Nanobody design against an XRE family transcriptional regulator

The target is an XRE family transcriptional regulator from Eubacteriales, possibly a single domain of it: MDKSTTGKLSEILSTIDSAQEMEQYMDMPKVSDSFRTFSGYFRSLPAVYNMDSAEMIRKSGLERSYYYQVMKGKRNPGRDKVLRLCLAAGLGLKETTRALELSGNAMLYPRRRRDIILTVAINQKAGVDDTNLLLFKYGEEPLE

The starting binder is a nanobody, numbered sequentially along its chain: EVQLVESGGGLVQAGGSLRLSCVASGINIENNLLAWYRQPPGNERDWVATIDFGDTDYADSVKGRFTVSRDNAKNTLYLQMNSLEPEDTATYYCWDFFRLIWGQGTLVTVSS

Every structure and binding outcome here comes from computation rather than experiment.

Q: The starting binder is the first template, the best design so far on which each trial builds. How is W95V/I101S predicted to alter its interaction with the target?

A: The predicted interaction is essentially unaltered, so the template stays. In CDR3, Trp95 rests against the target's Met28, which the smaller valine only grazes. Binder position 101 makes no lasting contact as isoleucine or serine. The large ring at 95 appears dispensable here.

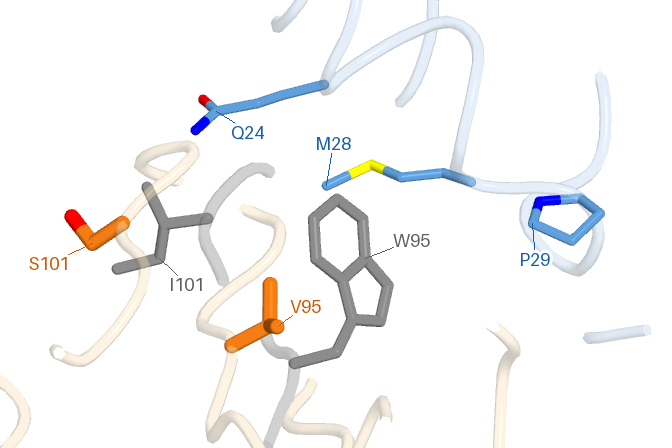
W95V/I101S near the target's Gln24, Met28 and Pro29, with old side chains gray, new ones orange and target residues blue. Here and below, any dashes link polar atoms that lie close in one sampled model; a bond that most other predictions lack is treated as absent in the text.

Q: Is L100F expected to increase the binder's affinity for the target?

A: No; little change is expected, and the template is kept. Leu100 in CDR3 lies against the target's Ile12 and Met28, and phenylalanine extends this to Leu9 and Phe35. The binder's Trp102 also gains contacts, but its Glu30 and Arg99 lose hydrogen bonds to the target's Ser53 and Tyr49. Gains and losses may cancel.

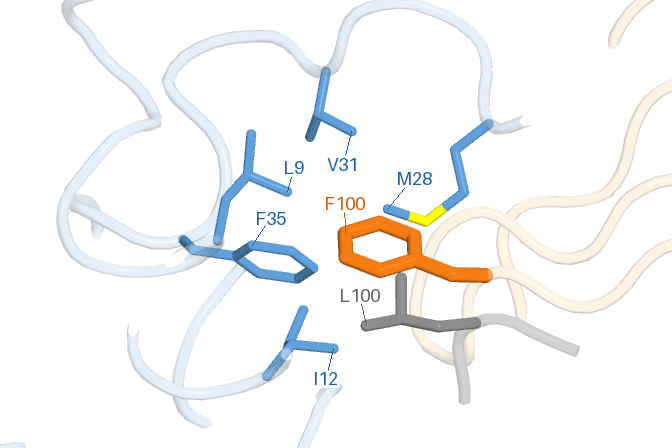
L100F with the target's Leu9, Ile12, Met28 and Phe35.

Q: For N32E/W95K, which way does predicted binding move?

A: Downward: predicted binding deteriorates, and the variant is dropped. Asn32 in CDR1 only brushes the target's Arg43 and Tyr49, while the binder's Trp95 covers the target's Met28. The variant has no reliable modelled pose. A charge beside that nonpolar methionine could be costly, but either mutation may be responsible.

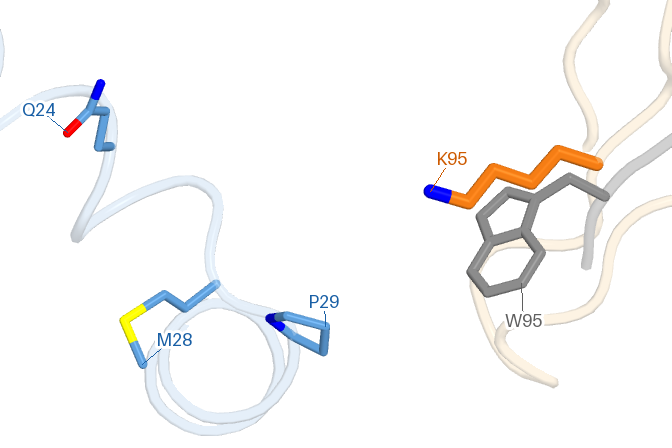
W95K with the target's Gln24, Met28 and Pro29.

Q: How does N28W/L100R alter the modelled interaction?

A: It leaves the modelled strength about the same, and neither mutation is kept. The binder shifts. Its Asn28, in CDR1, pairs backbone to backbone with the target's Tyr49, whereas tryptophan lies along target residues Asn50 to Asp52. The binder's Arg100 trades nonpolar packing for a hydrogen bond to the target's Thr15 and a salt bridge with Glu21. Meanwhile, the binder's Asp55 loses its bridge to the target's Lys74.

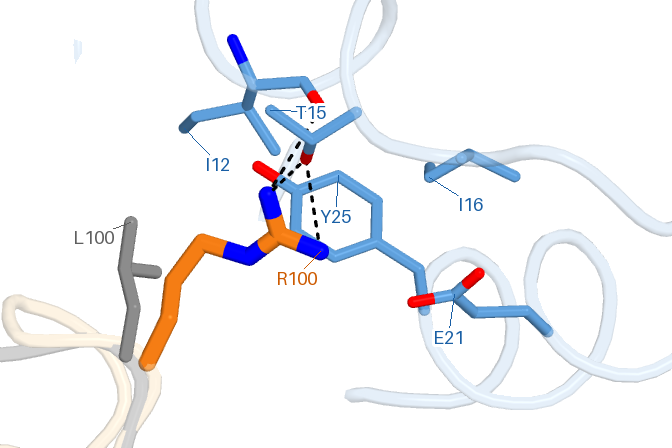
L100R with the target's Ile12, Thr15 and Glu21, the old binder overlaid on the new pose.

Q: Is R99D expected to raise affinity?

A: No; a decrease is expected, so Arg99 stays. This CDR3 arginine both hydrogen-bonds to and leans on the target's Tyr49, and aspartate leaves no dependable pose. Other variants lose that hydrogen bond without penalty, so the likelier problem is the lost packing or the reversed charge.

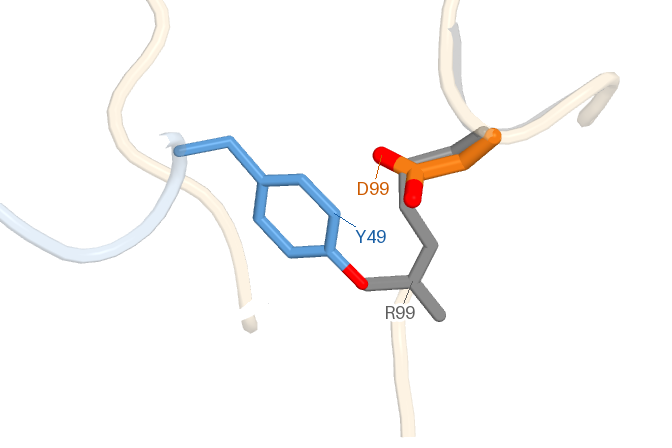
R99D with the target's Tyr49, the variant overlaid on the earlier pose.

Q: In which direction does N31H/D52Q move predicted binding?

A: Predicted binding falls, and the template stands. Asn31 in CDR1 hydrogen-bonds to the target's Arg43 through its own backbone, and also to Ser53 and the backbone of Met51. The binder's Asp52, in CDR2, forms a salt bridge with the same arginine. The variant cannot be placed with confidence. Histidine adds bulk and glutamine removes a charge, and either could upset this polar network.

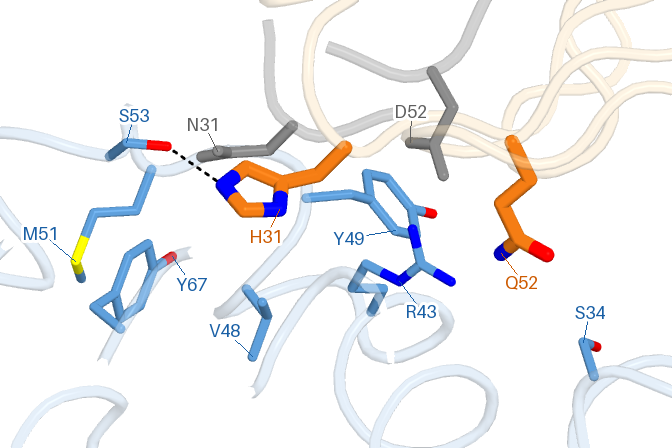
N31H/D52Q with the target's Arg43, Met51 and Ser53.

Q: What is D52M/L100F predicted to do to the interaction?

A: The predicted interaction is diminished, and the pair is discarded. No convincing pose emerges. L100F alone is neutral on this template, which points to D52M. Methionine cannot replace the salt bridge between the binder's Asp52 and the target's Arg43.

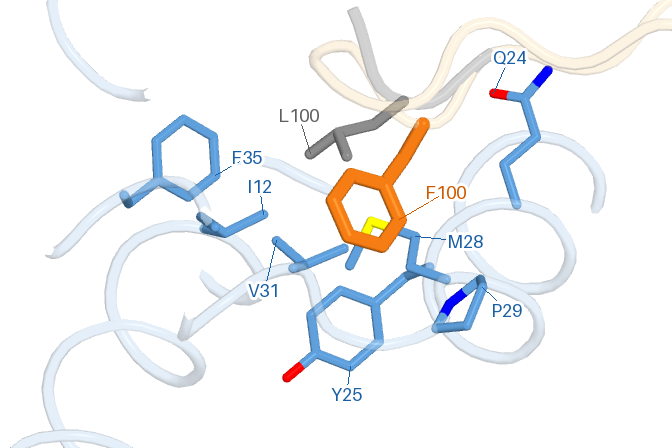
L100F with the target's Ile12, Met28 and Phe35, the variant overlaid on the earlier pose.

Q: Is I27N expected to increase affinity?

A: Yes, an increase is expected, and this variant becomes the template. Ile27 in CDR1 sits against the target's Tyr49, while asparagine hydrogen-bonds to the neighboring Asn50. The binder's Trp102 also settles onto the target's Met28 and Pro29, though the binder's Arg99 loses its hydrogen bond to that tyrosine. A polar side chain seems to suit this spot.

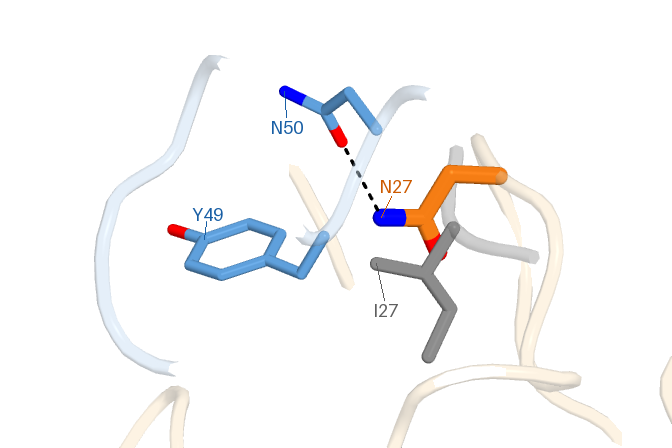
I27N with the target's Tyr49 and Asn50.

Q: For N32K/L33K, what is the direction of any predicted change?

A: Upward: predicted binding improves, and both lysines join the template. Before and after, CDR1 position 32 only skims the target's Arg43 and Tyr49, and position 33 skims Arg43. The binder's Asn28 gains contact with the target's Asp52, while the binder's Glu30 loses its bond to the target's Ser53. These contacts do not explain the gain, and neither lysine can be credited alone.

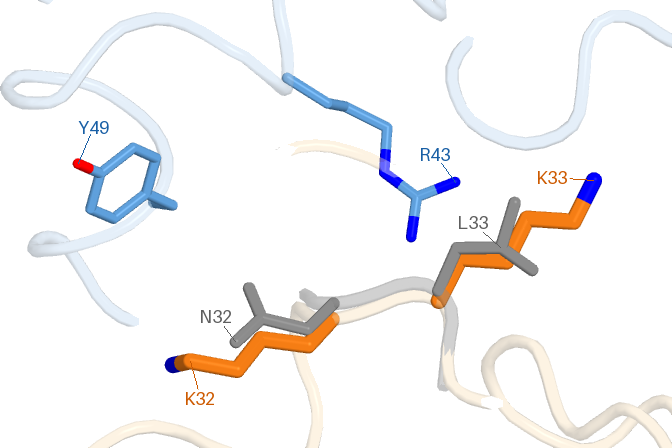
N32K/L33K with the target's Arg43 and Tyr49.

Q: How does F53L/L100H alter the predicted interaction?

A: Its predicted strength hardly changes, so the template remains. Phe53 in CDR2 nestles among the target's Arg43, Tyr68, Met71 and Lys72, and leucine keeps all but Met71. The binder's His100 hydrogen-bonds to the target's Ser34 and still meets Phe35, but leaves Leu9, Ile12 and Met28. The pose moves, and new salt bridges from the binder's Lys33 and Glu44 to the target's Asp27 and Lys8 may offset the lost packing.

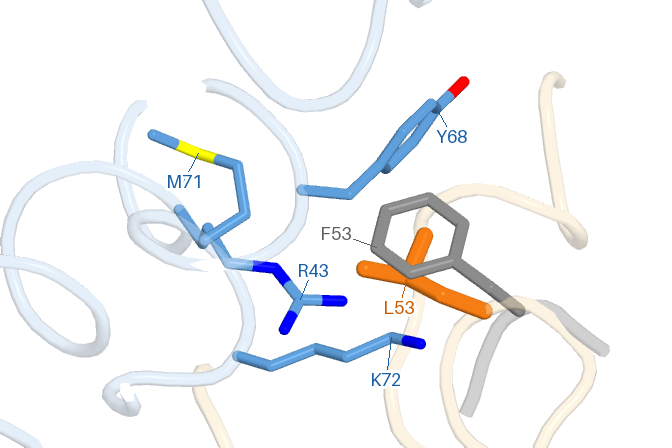
F53L with the target's Arg43, Tyr68, Met71 and Lys72, the old binder overlaid on the new pose.

Q: Is higher affinity expected from N27T?

A: No; no real change is expected, and Asn27 is retained. In this template it only brushes the target's Asn50, and threonine lightly touches Tyr49 and Asn50. Small polar residues appear interchangeable here, suggesting that the earlier gain does not depend on one particular hydrogen bond.

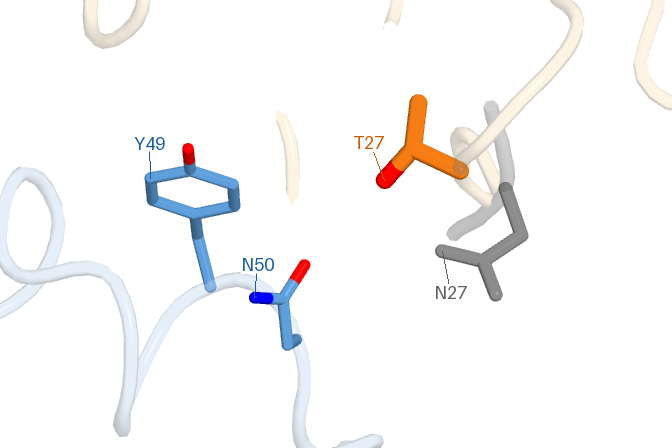
N27T with the target's Tyr49 and Asn50.

Q: Which way does W95V/F98E shift predicted binding?

A: Predicted binding deteriorates, and neither mutation is carried forward. The binder's Val95 gives up tryptophan's contacts with the target's Met28 and Pro29. Phe98 in CDR3 lies across the target's Gly40, Arg43 and Ser44, while glutamate forms a salt bridge with Arg43 and touches Tyr49, leaving Gly40 and Ser44. Since W95V is tolerated in the first trial, losing the phenyl ring is the likelier cause, despite the new charge pair.

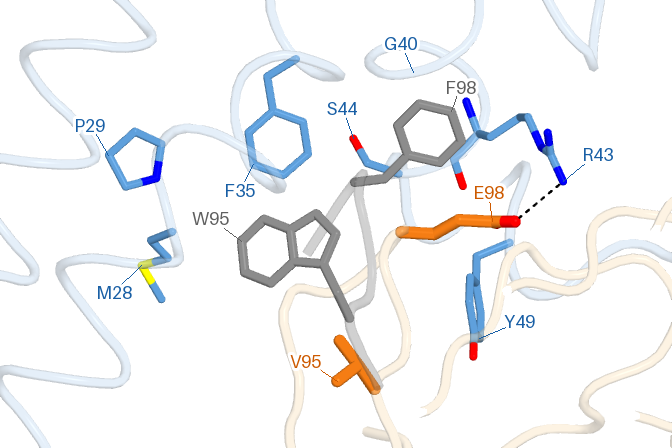
W95V/F98E with the target's Met28, Pro29, Gly40, Arg43 and Ser44.

Q: How does N27I/F98I change the modelled interaction?

A: The modelled interaction is greatly diminished, and the template is unchanged. The binder's Ile27 returns to the target's Tyr49, undoing a favorable mutation. The binder's Ile98 keeps the target's Arg43 and Ser44 but misses Gly40. Both mutations may contribute, and a branched side chain may cover this helix less well than a flat ring.

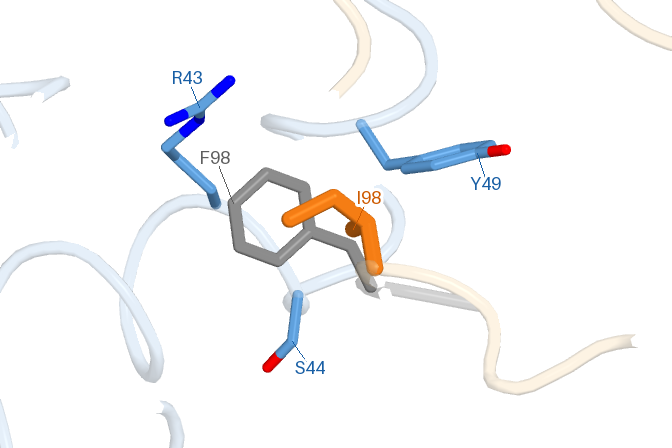
F98I with the target's Arg43, Ser44 and Tyr49, the old binder overlaid on the new pose.

Q: Is W95M/F97L expected to increase affinity?

A: Yes, a large increase is expected, making this the new template. The binder's Met95 leaves the target's Met28 and Pro29 and just reaches Val31. Where the binder's Phe97 grazes the target's Phe35, leucine also grazes Lys30, Val31 and Ser34. The binder repositions: its framework Tyr37 hydrogen-bonds to the backbone of the target's Pro29, and its Asn27 engages the target's Tyr49 and Asn50, though its Asp55 loses the bridge to the target's Lys72. Slimmer CDR3 side chains may allow a better overall fit, but their separate effects are unknown.

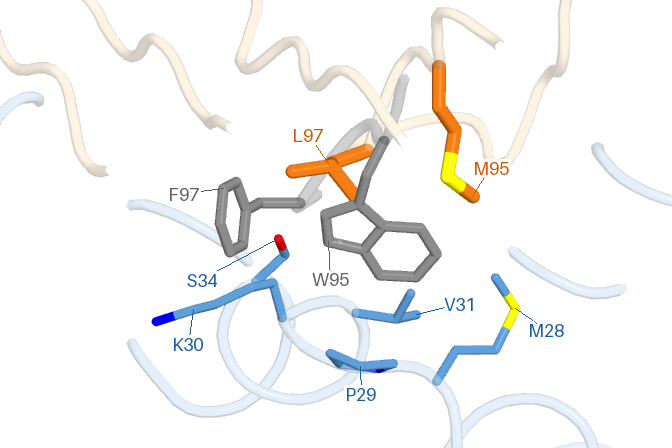
W95M/F97L with the target's Met28, Pro29, Lys30, Val31 and Ser34.

Q: For N31W/D52S, which way does predicted binding go?

A: Sharply downward in the prediction, so the variant is set aside. The template's Asn31 hydrogen-bonds to the target's Arg43 and Ser53, and its Asp52 pairs with that arginine. With a bulky tryptophan and an uncharged serine, no trustworthy pose is found. This polar cluster again looks sensitive, though the blame cannot be divided.

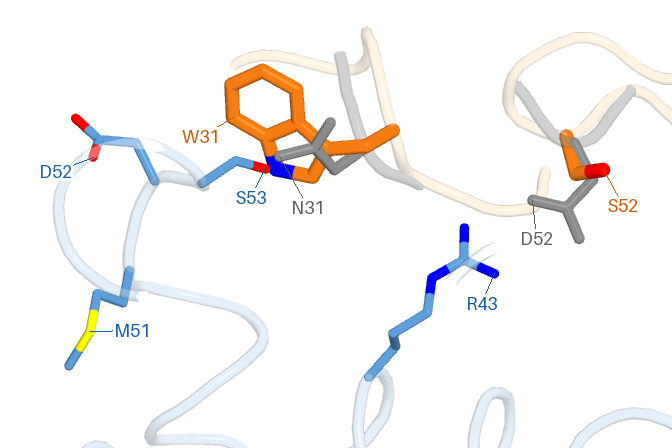
N31W/D52S with the target's Arg43, Met51 and Ser53, the variant overlaid on the earlier pose.

Q: How is D52E/F98H predicted to alter the interaction?

A: The predicted interaction is much weaker, and the template holds. The binder's Glu52 preserves the salt bridge with the target's Arg43, but its His98 touches only the target's Arg43 and Tyr49, losing Gly40 and Ser44. The pose shifts, and the binder's Asn31 loses its bond to the target's Ser53. Keeping a charge and a ring is apparently not enough, as the longer acid or the smaller, more polar ring may spoil the fit.

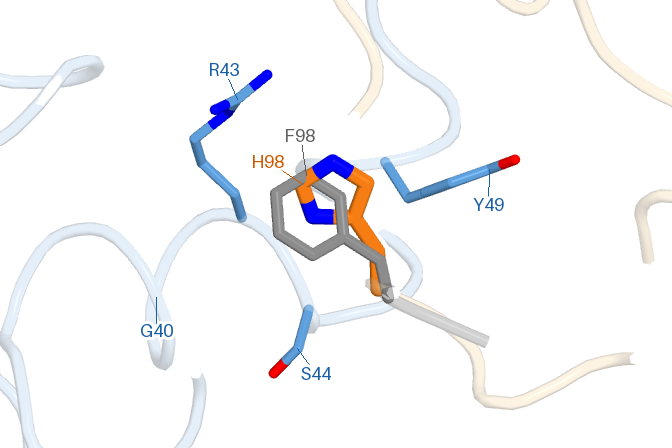
F98H with the target's Gly40, Arg43, Ser44 and Tyr49.

Q: Is L97I expected to improve affinity?

A: No; a decrease is expected, so Leu97 stays. Both isomers lightly touch the target's Lys30, Val31, Ser34 and Phe35. Elsewhere, the binder's Asn27 and Phe98 stop packing against the target's Tyr49, although its Val2, Glu30 and Asn31 gain contacts. Isoleucine branches closer to the backbone and may nudge CDR3, but the local contacts do not explain the loss.

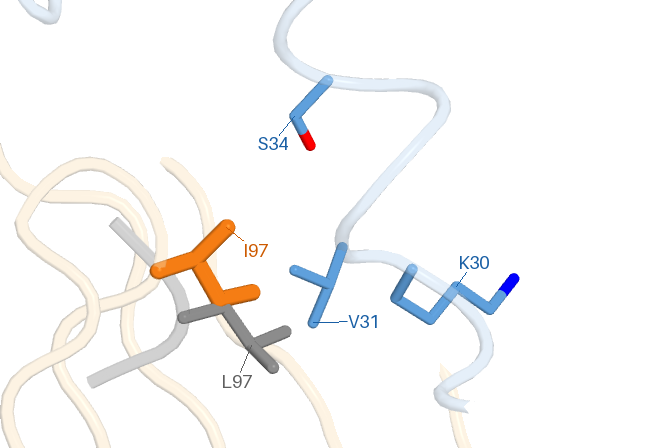
L97I with the target's Lys30, Val31 and Ser34.

Q: For T50S/D55N, what is the direction of any predicted change?

A: Downward: predicted binding worsens, and the template is kept. In CDR2, Thr50 brushes the target's Lys30, which serine does not steadily reach. The binder's Asp55 forms a salt bridge with the target's Lys74, whereas neutral asparagine merely grazes Lys72. The binder's Lys32 and Trp47 also lose contacts with the target's Tyr49 and Pro29. The missing charge is a plausible cause, though it is not tested alone.

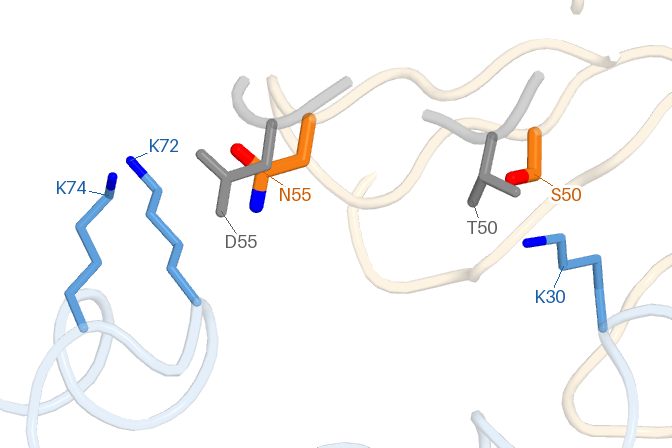
T50S/D55N with the target's Lys30, Lys72 and Lys74.

The best design carries I27N/N32K/L33K/W95M/F97L, has a confidently modelled interface and is predicted to bind far better than the starting binder: EVQLVESGGGLVQAGGSLRLSCVASGNNIENKKLAWYRQPPGNERDWVATIDFGDTDYADSVKGRFTVSRDNAKNTLYLQMNSLEPEDTATYYCMDLFRLIWGQGTLVTVSS

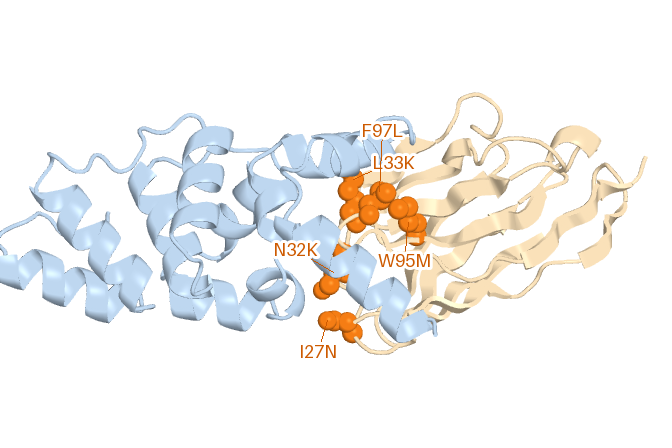
The whole final complex, with the target pale blue, the binder pale orange and side chains that differ from the start as orange spheres.

The predictions favor a binder that surrounds the target's Arg43 with Asp52 for a salt bridge, Asn31 for hydrogen bonding and Phe98 for flat packing along the helix. Phe53 packs there too, although leucine seems tolerated. Around the target's Tyr49 and Asn50, they favor a small polar residue at binder position 27, Arg99, and Lys32, which comes paired with Lys33. The binder's acidic Asp55 and Asp57 meet the target's Lys74 and Lys30, while the framework aromatics Tyr37, Trp47 and Trp102 cover the target loop from Met28 to Lys30. In CDR3, the slim, nonpolar pair Met95 and Leu97 is favored, and position 100 accepts varied side chains.

The predictions argue against aspartate at binder position 99 and isoleucine at 27 or 97. Every variant that replaces the binder's Asn31, Asp52, Asp55 or Phe98 is also predicted to bind more weakly, though each carries a second mutation.